The target was a DUF3846 domain-containing protein from Mycobacteroides abscessus.

Target sequence: MSVGISIPSDDKESLVVKNFHSLGDYQCAVGGYIEAIGLGHHGLGFFANEEAKLIGLRFNWRATTLWWLHQFPDRSNDVICGDVVLVGPADDRGATQSVPRSFRLLLLNSSTYAVEVSETEATGWQRARHEFADYFDACSWGLDFAWRQPTIKQIRVVAVT

Starting binder sequence: MKRSKERAKILRAVKYEAIAIVAKDGSGKSPKEVAVEKGIIESDEFTDEEVEEIVEAAEKARQ

Structure prediction before any mutation:
């Protein structure tokens, strides 16, 4: 059993925290067989429908934005479609772990977000003045800002309160 | 009040990048047709010409 977060492609639907007990639970959540998409550091990933584009599932703005934020400064040549499940890292035996508690709190228990950037690959974070009520709005704004600034090497979204 | 317009401005960068990516479909459909089918835009949101300008601008910005 692991704690995952469903991110529906319909952005009128809220994120949903769920307990997942089997592969079948993940497959039910995405509506088919799963494909794993890594987000980068800390081992976060998505399970998505492996046929999402072939069967015409809708663009998932929130999943795509989060994925692109974690790819920065690399630019992706792809989008994510359909409902997805955010999951944690796999353990030594390949079993999917829960989304880390700190990230769950960031997404679900925060009310104000800010974008921070760094011009180095080390620490040295600088906070932009804009604050956002929605995590994904902060991500989208941050990507637009960082894509325009060639000197930015890192970007993150943090809770303000 | 202005929350839907402010959100549309915030979403613009991700939306435009997504449009540019899916425009490489190669199916013979226009970039607008593909973007509407995938739910990135509504059919009345942009003209074909506007979508092609978005694609061109996004590709230029990737340099």
């Amino acid at each position: 059993m692991s704690v995952g977060i469903s991110i529906p492609s319909d952005d009128k639907e809220s994120l949903v925290v769920k307990n997942f007990h089997s592969l079948g639970d993940y497959q039910c959540a995405v509506g088919g067989y799963i494909e794993a998409i890594g987000l980068g550091h800390h081992g976060l990933g998505f399970f998505a429908n492996e046929e999402a584009k072939l069967i015409g599932l809708r663009f998932n703005w929130r999943a795509t934005t989060l994925w692109w934020l974690h790819q920065f400064p690399d630019r992706s040549n792809d989008v994510i479609c359909g409902d997805v499940v955010l999951v944690g890292p796999a353990d030594d035996r390949g079993a999917t772990q829960s989304v880390p508690r700190s990230f769950r709190l960031l997404l679900l228990n925060s009310s104000t977000y800010a974008v921070e950037v760094s011009e180095t690959e080390a620490t040295g974070w600088q906070r932009a003045r804009h604050e956002f009520a929605d995590y994904f709005d902060a991500c989208s704004w941050g990507l637009d800002f960082a894509w325009r600034q060639p000197t930015i090497k890192q970007i993150r979204v943090v809770a303000v309160t | 009040m202005k929350r839907s317009k402010e959100r549309a401005k915030i979403l613009r960068a991700v939306k435009y990048e997504a449009i540019a990516i899916v425009a490489k479909d190669g199916s013979g459909k226009s970039p607008k047709e593909v973007a509407v089918e995938k739910g990135i835009i509504e059919s009345d949101e942009f003209t074909d010409e506007e979508v092609e300008e978005i694609v061109e601008a996004a590709e230029k910005a990737r340099q």

All structures and changes in binding were predicted computationally, and none was confirmed by measurement.

The first mutant combined L11M and E17I, and was predicted to be a looser binder than the parent sequence. Both substitutions lay in the binder's first helix. Met11 rested on the target's Trp61 as leucine had, while Ile17 stayed against the target's Trp68 and Trp147 but could not keep glutamate's salt bridge to Arg75. Neither substitution could be singled out as the cause.

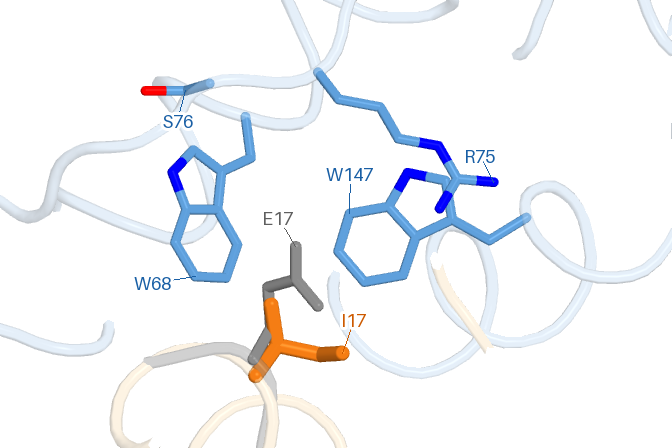
E17I near the target's Trp68, Arg75 and Trp147, with the old side chain gray, the new one orange and target residues blue. Dashes in these pictures mark polar contacts in a single prediction; the description keeps to bonds found in a majority of the models.

The I10L/V22I mutant was computed to bind far worse. Ile10 had nestled among the target's Phe132, Asp137 and Trp141, and Val22 had touched its Val79. Both first-helix substitutions preserved hydrophobicity, so shape may have mattered, but the mutant could not be placed reliably enough to tell.

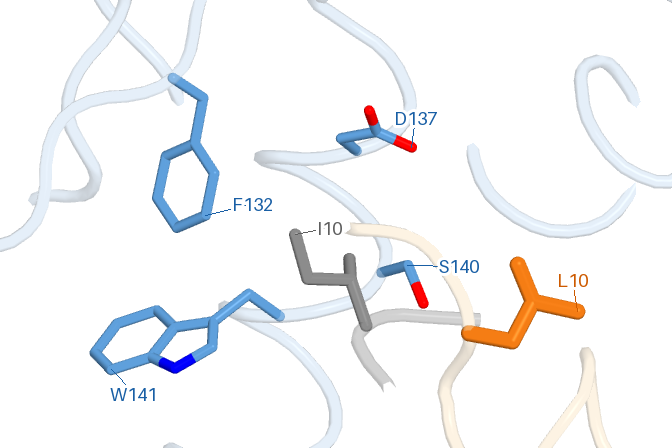
I10L with the target's Phe132, Asp137, Ser140 and Trp141.

The K24D mutant was expected to bind less avidly than the parent sequence. Lys24, late in the first helix, had only grazed the target's Asn77, and aspartate made no lasting contact. The cost may have been indirect, since the binder's Ile21 lost touch with the target's Val79, and its Arg62 lost a hydrogen bond to the Ser76 backbone.

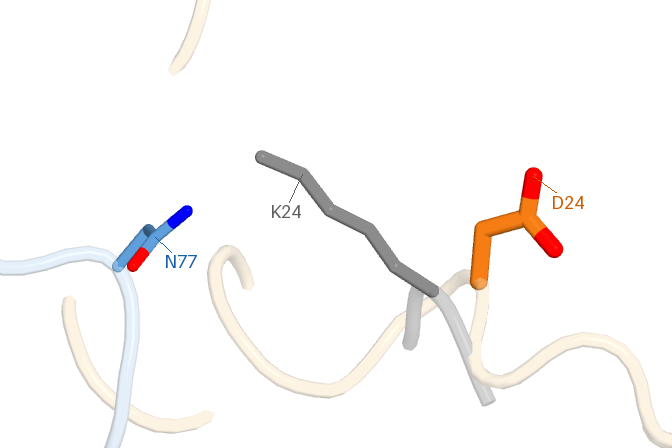
K24D beside the target's Asn77.

Together, L11K and V22L rendered the binder more potent in the prediction. Lys11 still lay against the target's Trp61 and added a salt bridge to the target's Asp11, a natural fit for a long hydrocarbon stem with a charged tip. Leu22 maintained valine's contact with the target's Val79. This mutant became the parent sequence.

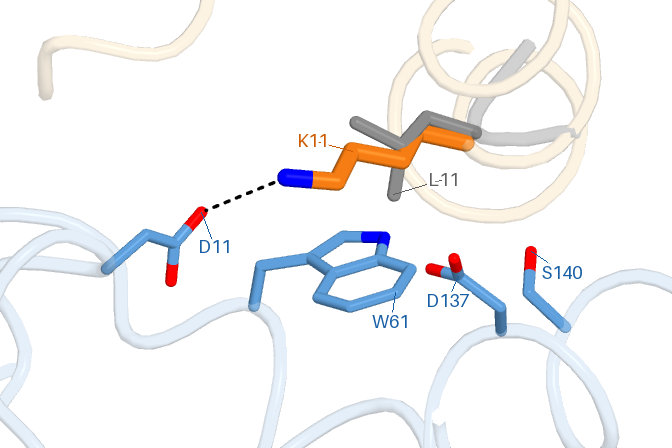
L11K with the target's Asp11, Trp61, Asp137 and Ser140.

Grafting A13L and V14S onto the new parent sequence greatly loosened its modelled grip. Val14, midway along the first helix, had fitted among the target's Trp61, Thr65, Trp68 and Ser140. Serine offered hydrogen bonds there, probably a poor exchange for nonpolar packing, while Leu13 touched the target's Asp144 as alanine had. The helix seemed to shift: the binder's Arg12 took up salt bridges to the target's Asp11 and Asp137, while its Arg7 and Ile10 lost contacts.

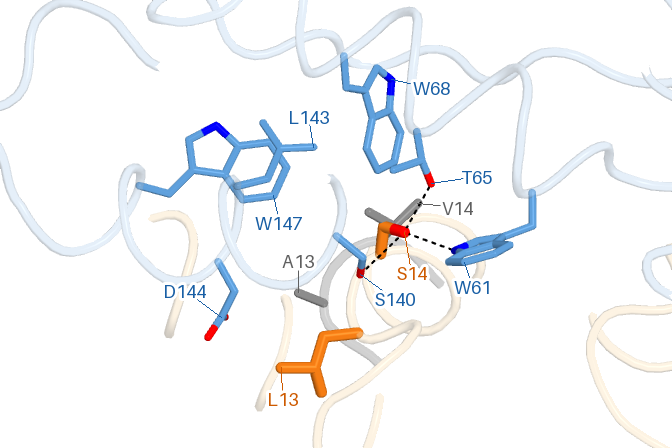
V14S and A13L among the target's Trp61, Thr65, Trp68, Ser140 and Asp144.

With A13K alone, predicted binding suffered. Lysine kept alanine's contact with the target's Asp144 but formed no salt bridge, and it brought a positive charge near the target's Arg148. The binder's Val14 also came away from the target's Thr65, so repulsion and extra bulk were both plausible causes.

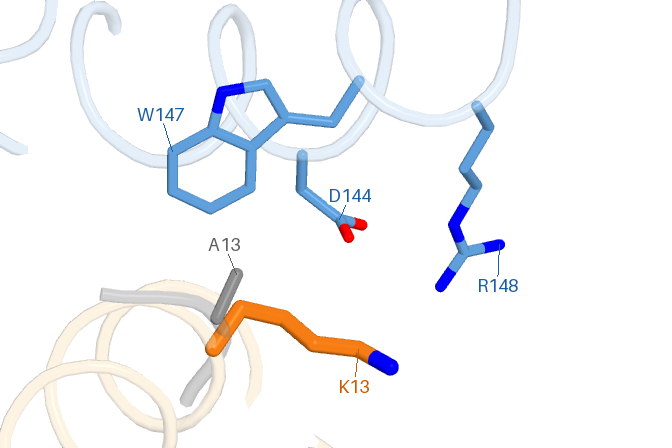
A13K near the target's Asp144, Trp147 and Arg148.

The next mutant carried K11L and V14A, and was computed to be a much looser binder than the parent sequence. Leu11 left the target's Asp11 and Trp61 for Phe132, and Ala14 kept Thr65 and Trp68 but no longer reached Trp61. The binder's Lys15 took over Lys11's former partners, while its Arg7 and Ile10 again lost contacts. Both mutants with a smaller residue 14 had thus rearranged, suggesting that valine held the helix in register.

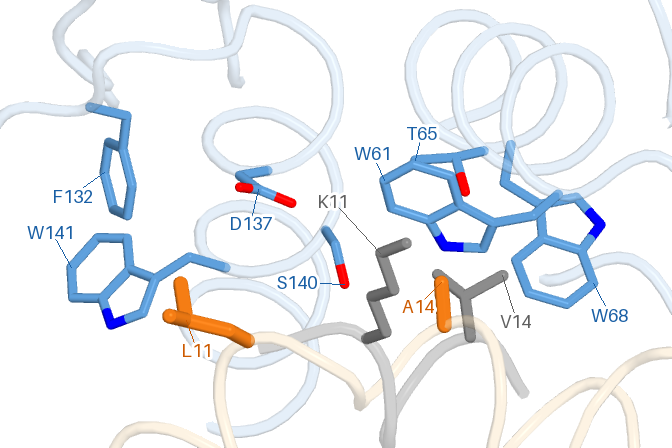
V14A and K11L with the target's Trp61, Thr65, Trp68 and Phe132.

The E17R mutant was expected to bind about as well as the parent sequence, and was not carried forward. Arginine lay against the target's Trp68 and Trp147 as glutamate had, but replaced the salt bridge to Arg75 with a nearby like charge. That bridge therefore looked dispensable, though a slight rearrangement of the binder's Arg62 beside the target's Arg75 may have compensated.

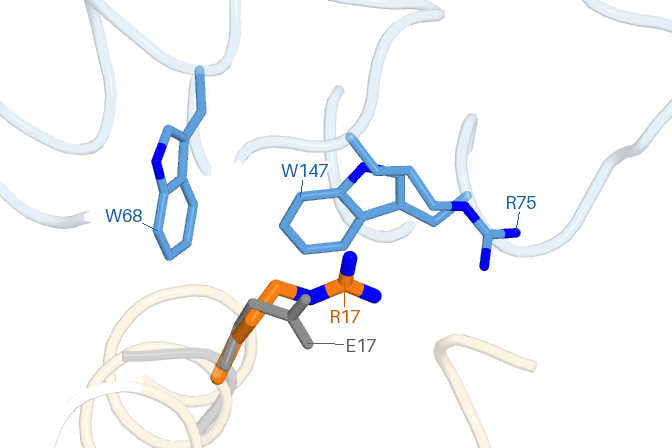
E17R with the target's Trp68, Arg75 and Trp147.

The I21E mutant was predicted to bind far less avidly. Ile21 had sat between the target's Trp68 and the loop residues Asn77, Asp78 and Val79. No dependable model of the mutant complex emerged, but burying a carboxylate beside a tryptophan, a valine and another acid would likely be costly.

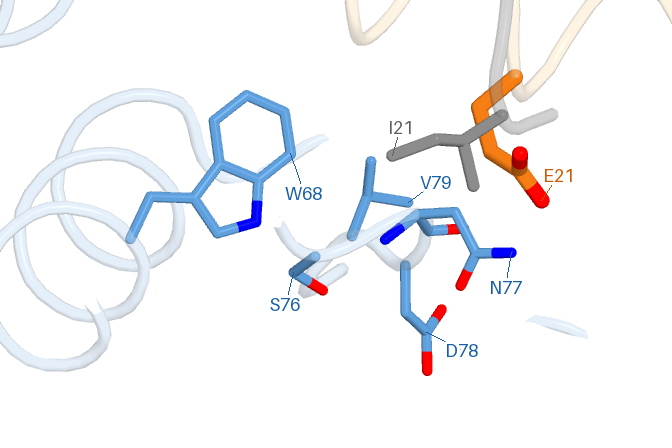
I21E with the target's Trp68, Asn77, Asp78 and Val79.

I10A with I21K rendered the binder much less potent, by the calculation. Ala10 still touched the target's Trp141 but fell short of Phe132 and Asp137. Lys21 gave up the target's Trp68, Asp78 and Val79 and hydrogen-bonded to the Ser76 backbone, while the binder's Arg62 lost its hydrogen bonds to that loop. The blame could not be divided, though neither charge had proved a good replacement for Ile21.

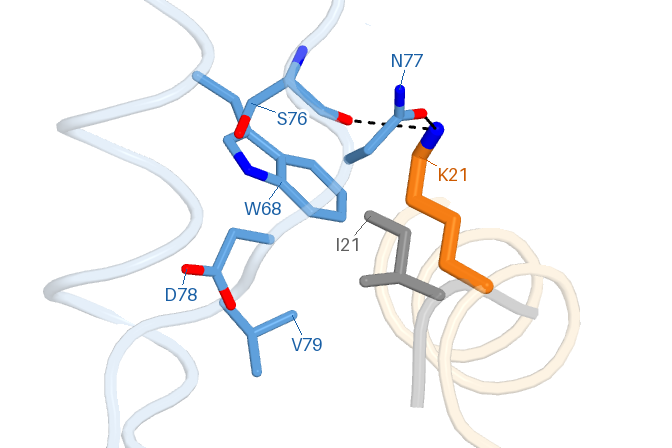
I21K near the target's Trp68, Ser76, Asn77 and Val79.

Adding A13N and R62Q to the parent sequence loosened its predicted grip. Asn13 gained hydrogen bonds to the target's Ser140, but the binder's Glu17 slipped off Trp147. In the binder's third helix, Arg62 had lain along the target's Arg75 and hydrogen-bonded to Ser76 and Asn77, whereas the shorter glutamine only brushed Arg75. Either change could have outweighed the new bonds.

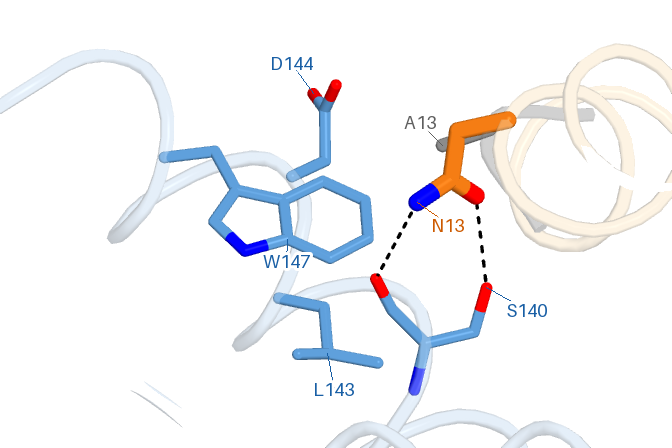
A13N with the target's Ser140, Leu143, Asp144 and Trp147.

In the case of E17D with G39Q, modelled binding suffered badly. Asp17 retained the salt bridge to the target's Arg75 and the contact with Trp68, but no longer reached Trp147. Gln39, in a binder loop, leaned on the target's Arg58, which glycine had scarcely met. Reach may have mattered more than charge at position 17, or the loop may have needed glycine's backbone freedom.

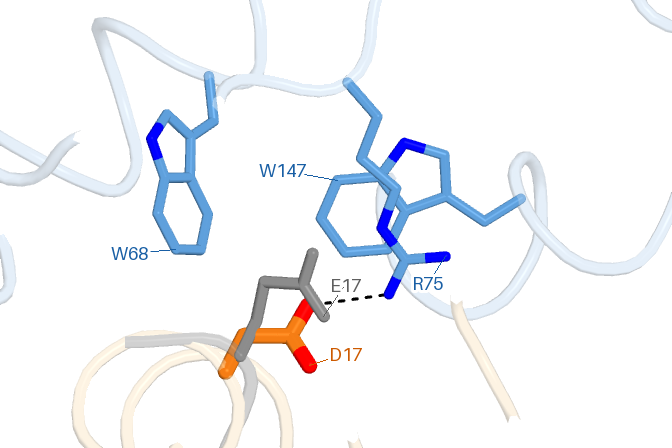
E17D with the target's Trp68, Arg75 and Trp147.

The R62E mutant was expected to be a far looser binder than the parent sequence. An acid might have seemed a better neighbour for the target's Arg75, yet glutamate made no persistent contact at all. Arginine's length and its hydrogen bonds to the target's Ser76 and Asn77 apparently counted for more than any repulsion.

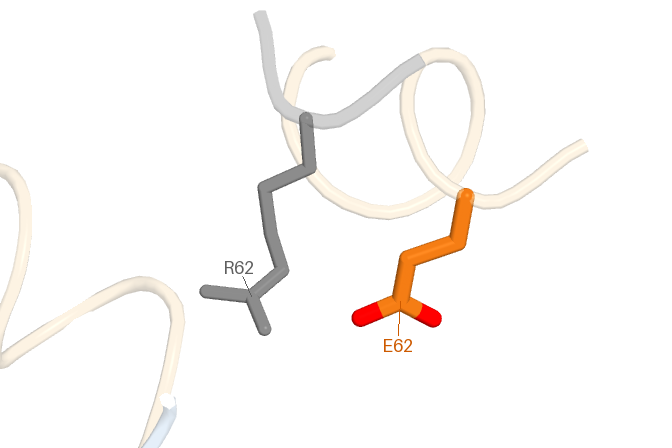
R62E, with the old binder superimposed on the new pose.

The L22V/K38D mutant was predicted to bind worse. Val22 made only glancing contact with the target's Val79, against which leucine had rested. In the binder's second helix, Asp38 kept the main-chain hydrogen bond with the target's Phe59 but lost lysine's bond to the Leu57 backbone. Both side chains were shorter, and either could have been responsible.

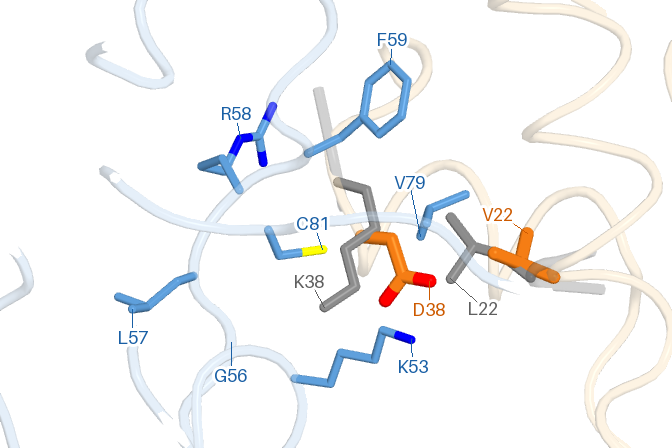
K38D and L22V near the target's Lys53, Leu57, Phe59 and Val79.

The single K11L mutant was predicted to bind less avidly than the parent sequence. Leucine still touched the target's Trp61 but lost the salt bridge to Asp11, and the binder's Val14 drew away from Trp61 and Thr65. This isolated a benefit of Lys11, probably through its charge. It also suggested that V14A had deepened the larger loss seen with K11L/V14A.

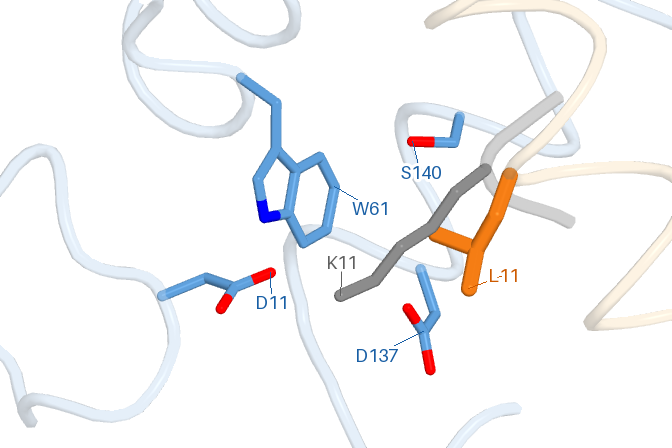
K11L with the target's Asp11, Trp61, Asp137 and Ser140.

R7I with E17R rendered the binder far less potent in the model. Arg7, early in the first helix, had formed salt bridges with the target's Asp134 and Asp137, and isoleucine found no stable partner. Arg17 now reached the target's Ser76 backbone, while the binder's Arg62 lost its hydrogen bonds. Since E17R alone had been about neutral, removing Arg7 was the likelier cause.

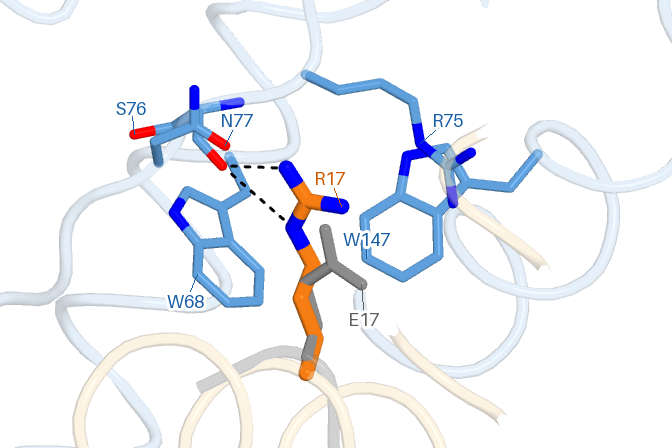
E17R with the target's Trp68, Arg75, Ser76, Asn77 and Trp147.

Grafting K38F onto the parent sequence improved its predicted grip. Phenylalanine gave up the hydrogen bond to the target's Leu57 but kept the main-chain bond with Phe59, and settled against Lys53 and Cys81. The binder's Leu22 now touched Lys53 too. The added nonpolar packing seemed to outweigh the lost bond, and the substitution was kept.

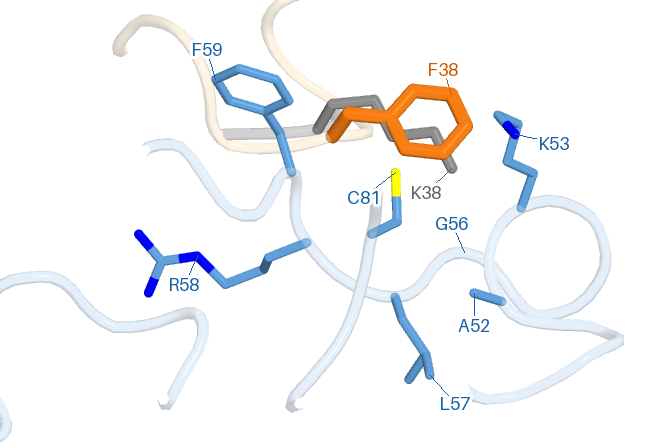
K38F with the target's Lys53, Leu57, Phe59 and Cys81.

The best design carried L11K, V22L and K38F, and was predicted to bind far better than the starting binder, with a confidently modelled interface.

Final binder sequence: MKRSKERAKIKRAVKYEAIAILAKDGSGKSPKEVAVEFGIIESDEFTDEEVEEIVEAAEKARQ

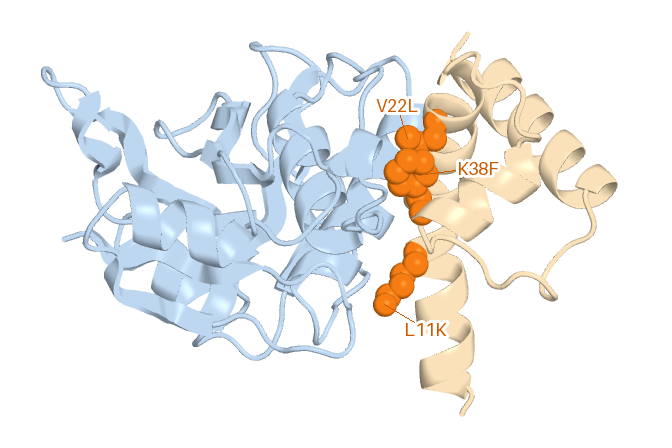
The final complex, with the target pale blue, the binder pale orange and the side chains that differ from the start as orange spheres.

Overall, the predictions favored a first helix presenting Ile10, Val14 and Ile21 to the target's aromatic surface around Trp141, Trp61 and Trp68, although only position 21 was tested alone. They also favored long basic side chains on the binder: Arg7 for the target's Asp134 and Asp137, Lys11 for its Asp11 and Trp61, and Arg62 for its Arg75 to Asn77 loop. An aromatic ring at binder position 38, alongside Leu22, suited the target's Lys53, Val79 and Cys81. Position 13 did best as alanine, and position 17 accepted a long side chain of either charge against the target's Trp68 and Trp147. The changes to avoid, on these predictions, were a charge at binder position 21, an acid at 24 or 62 and, less certainly, shrinking 10 or 14 or trading their nonpolar packing for hydrogen bonds.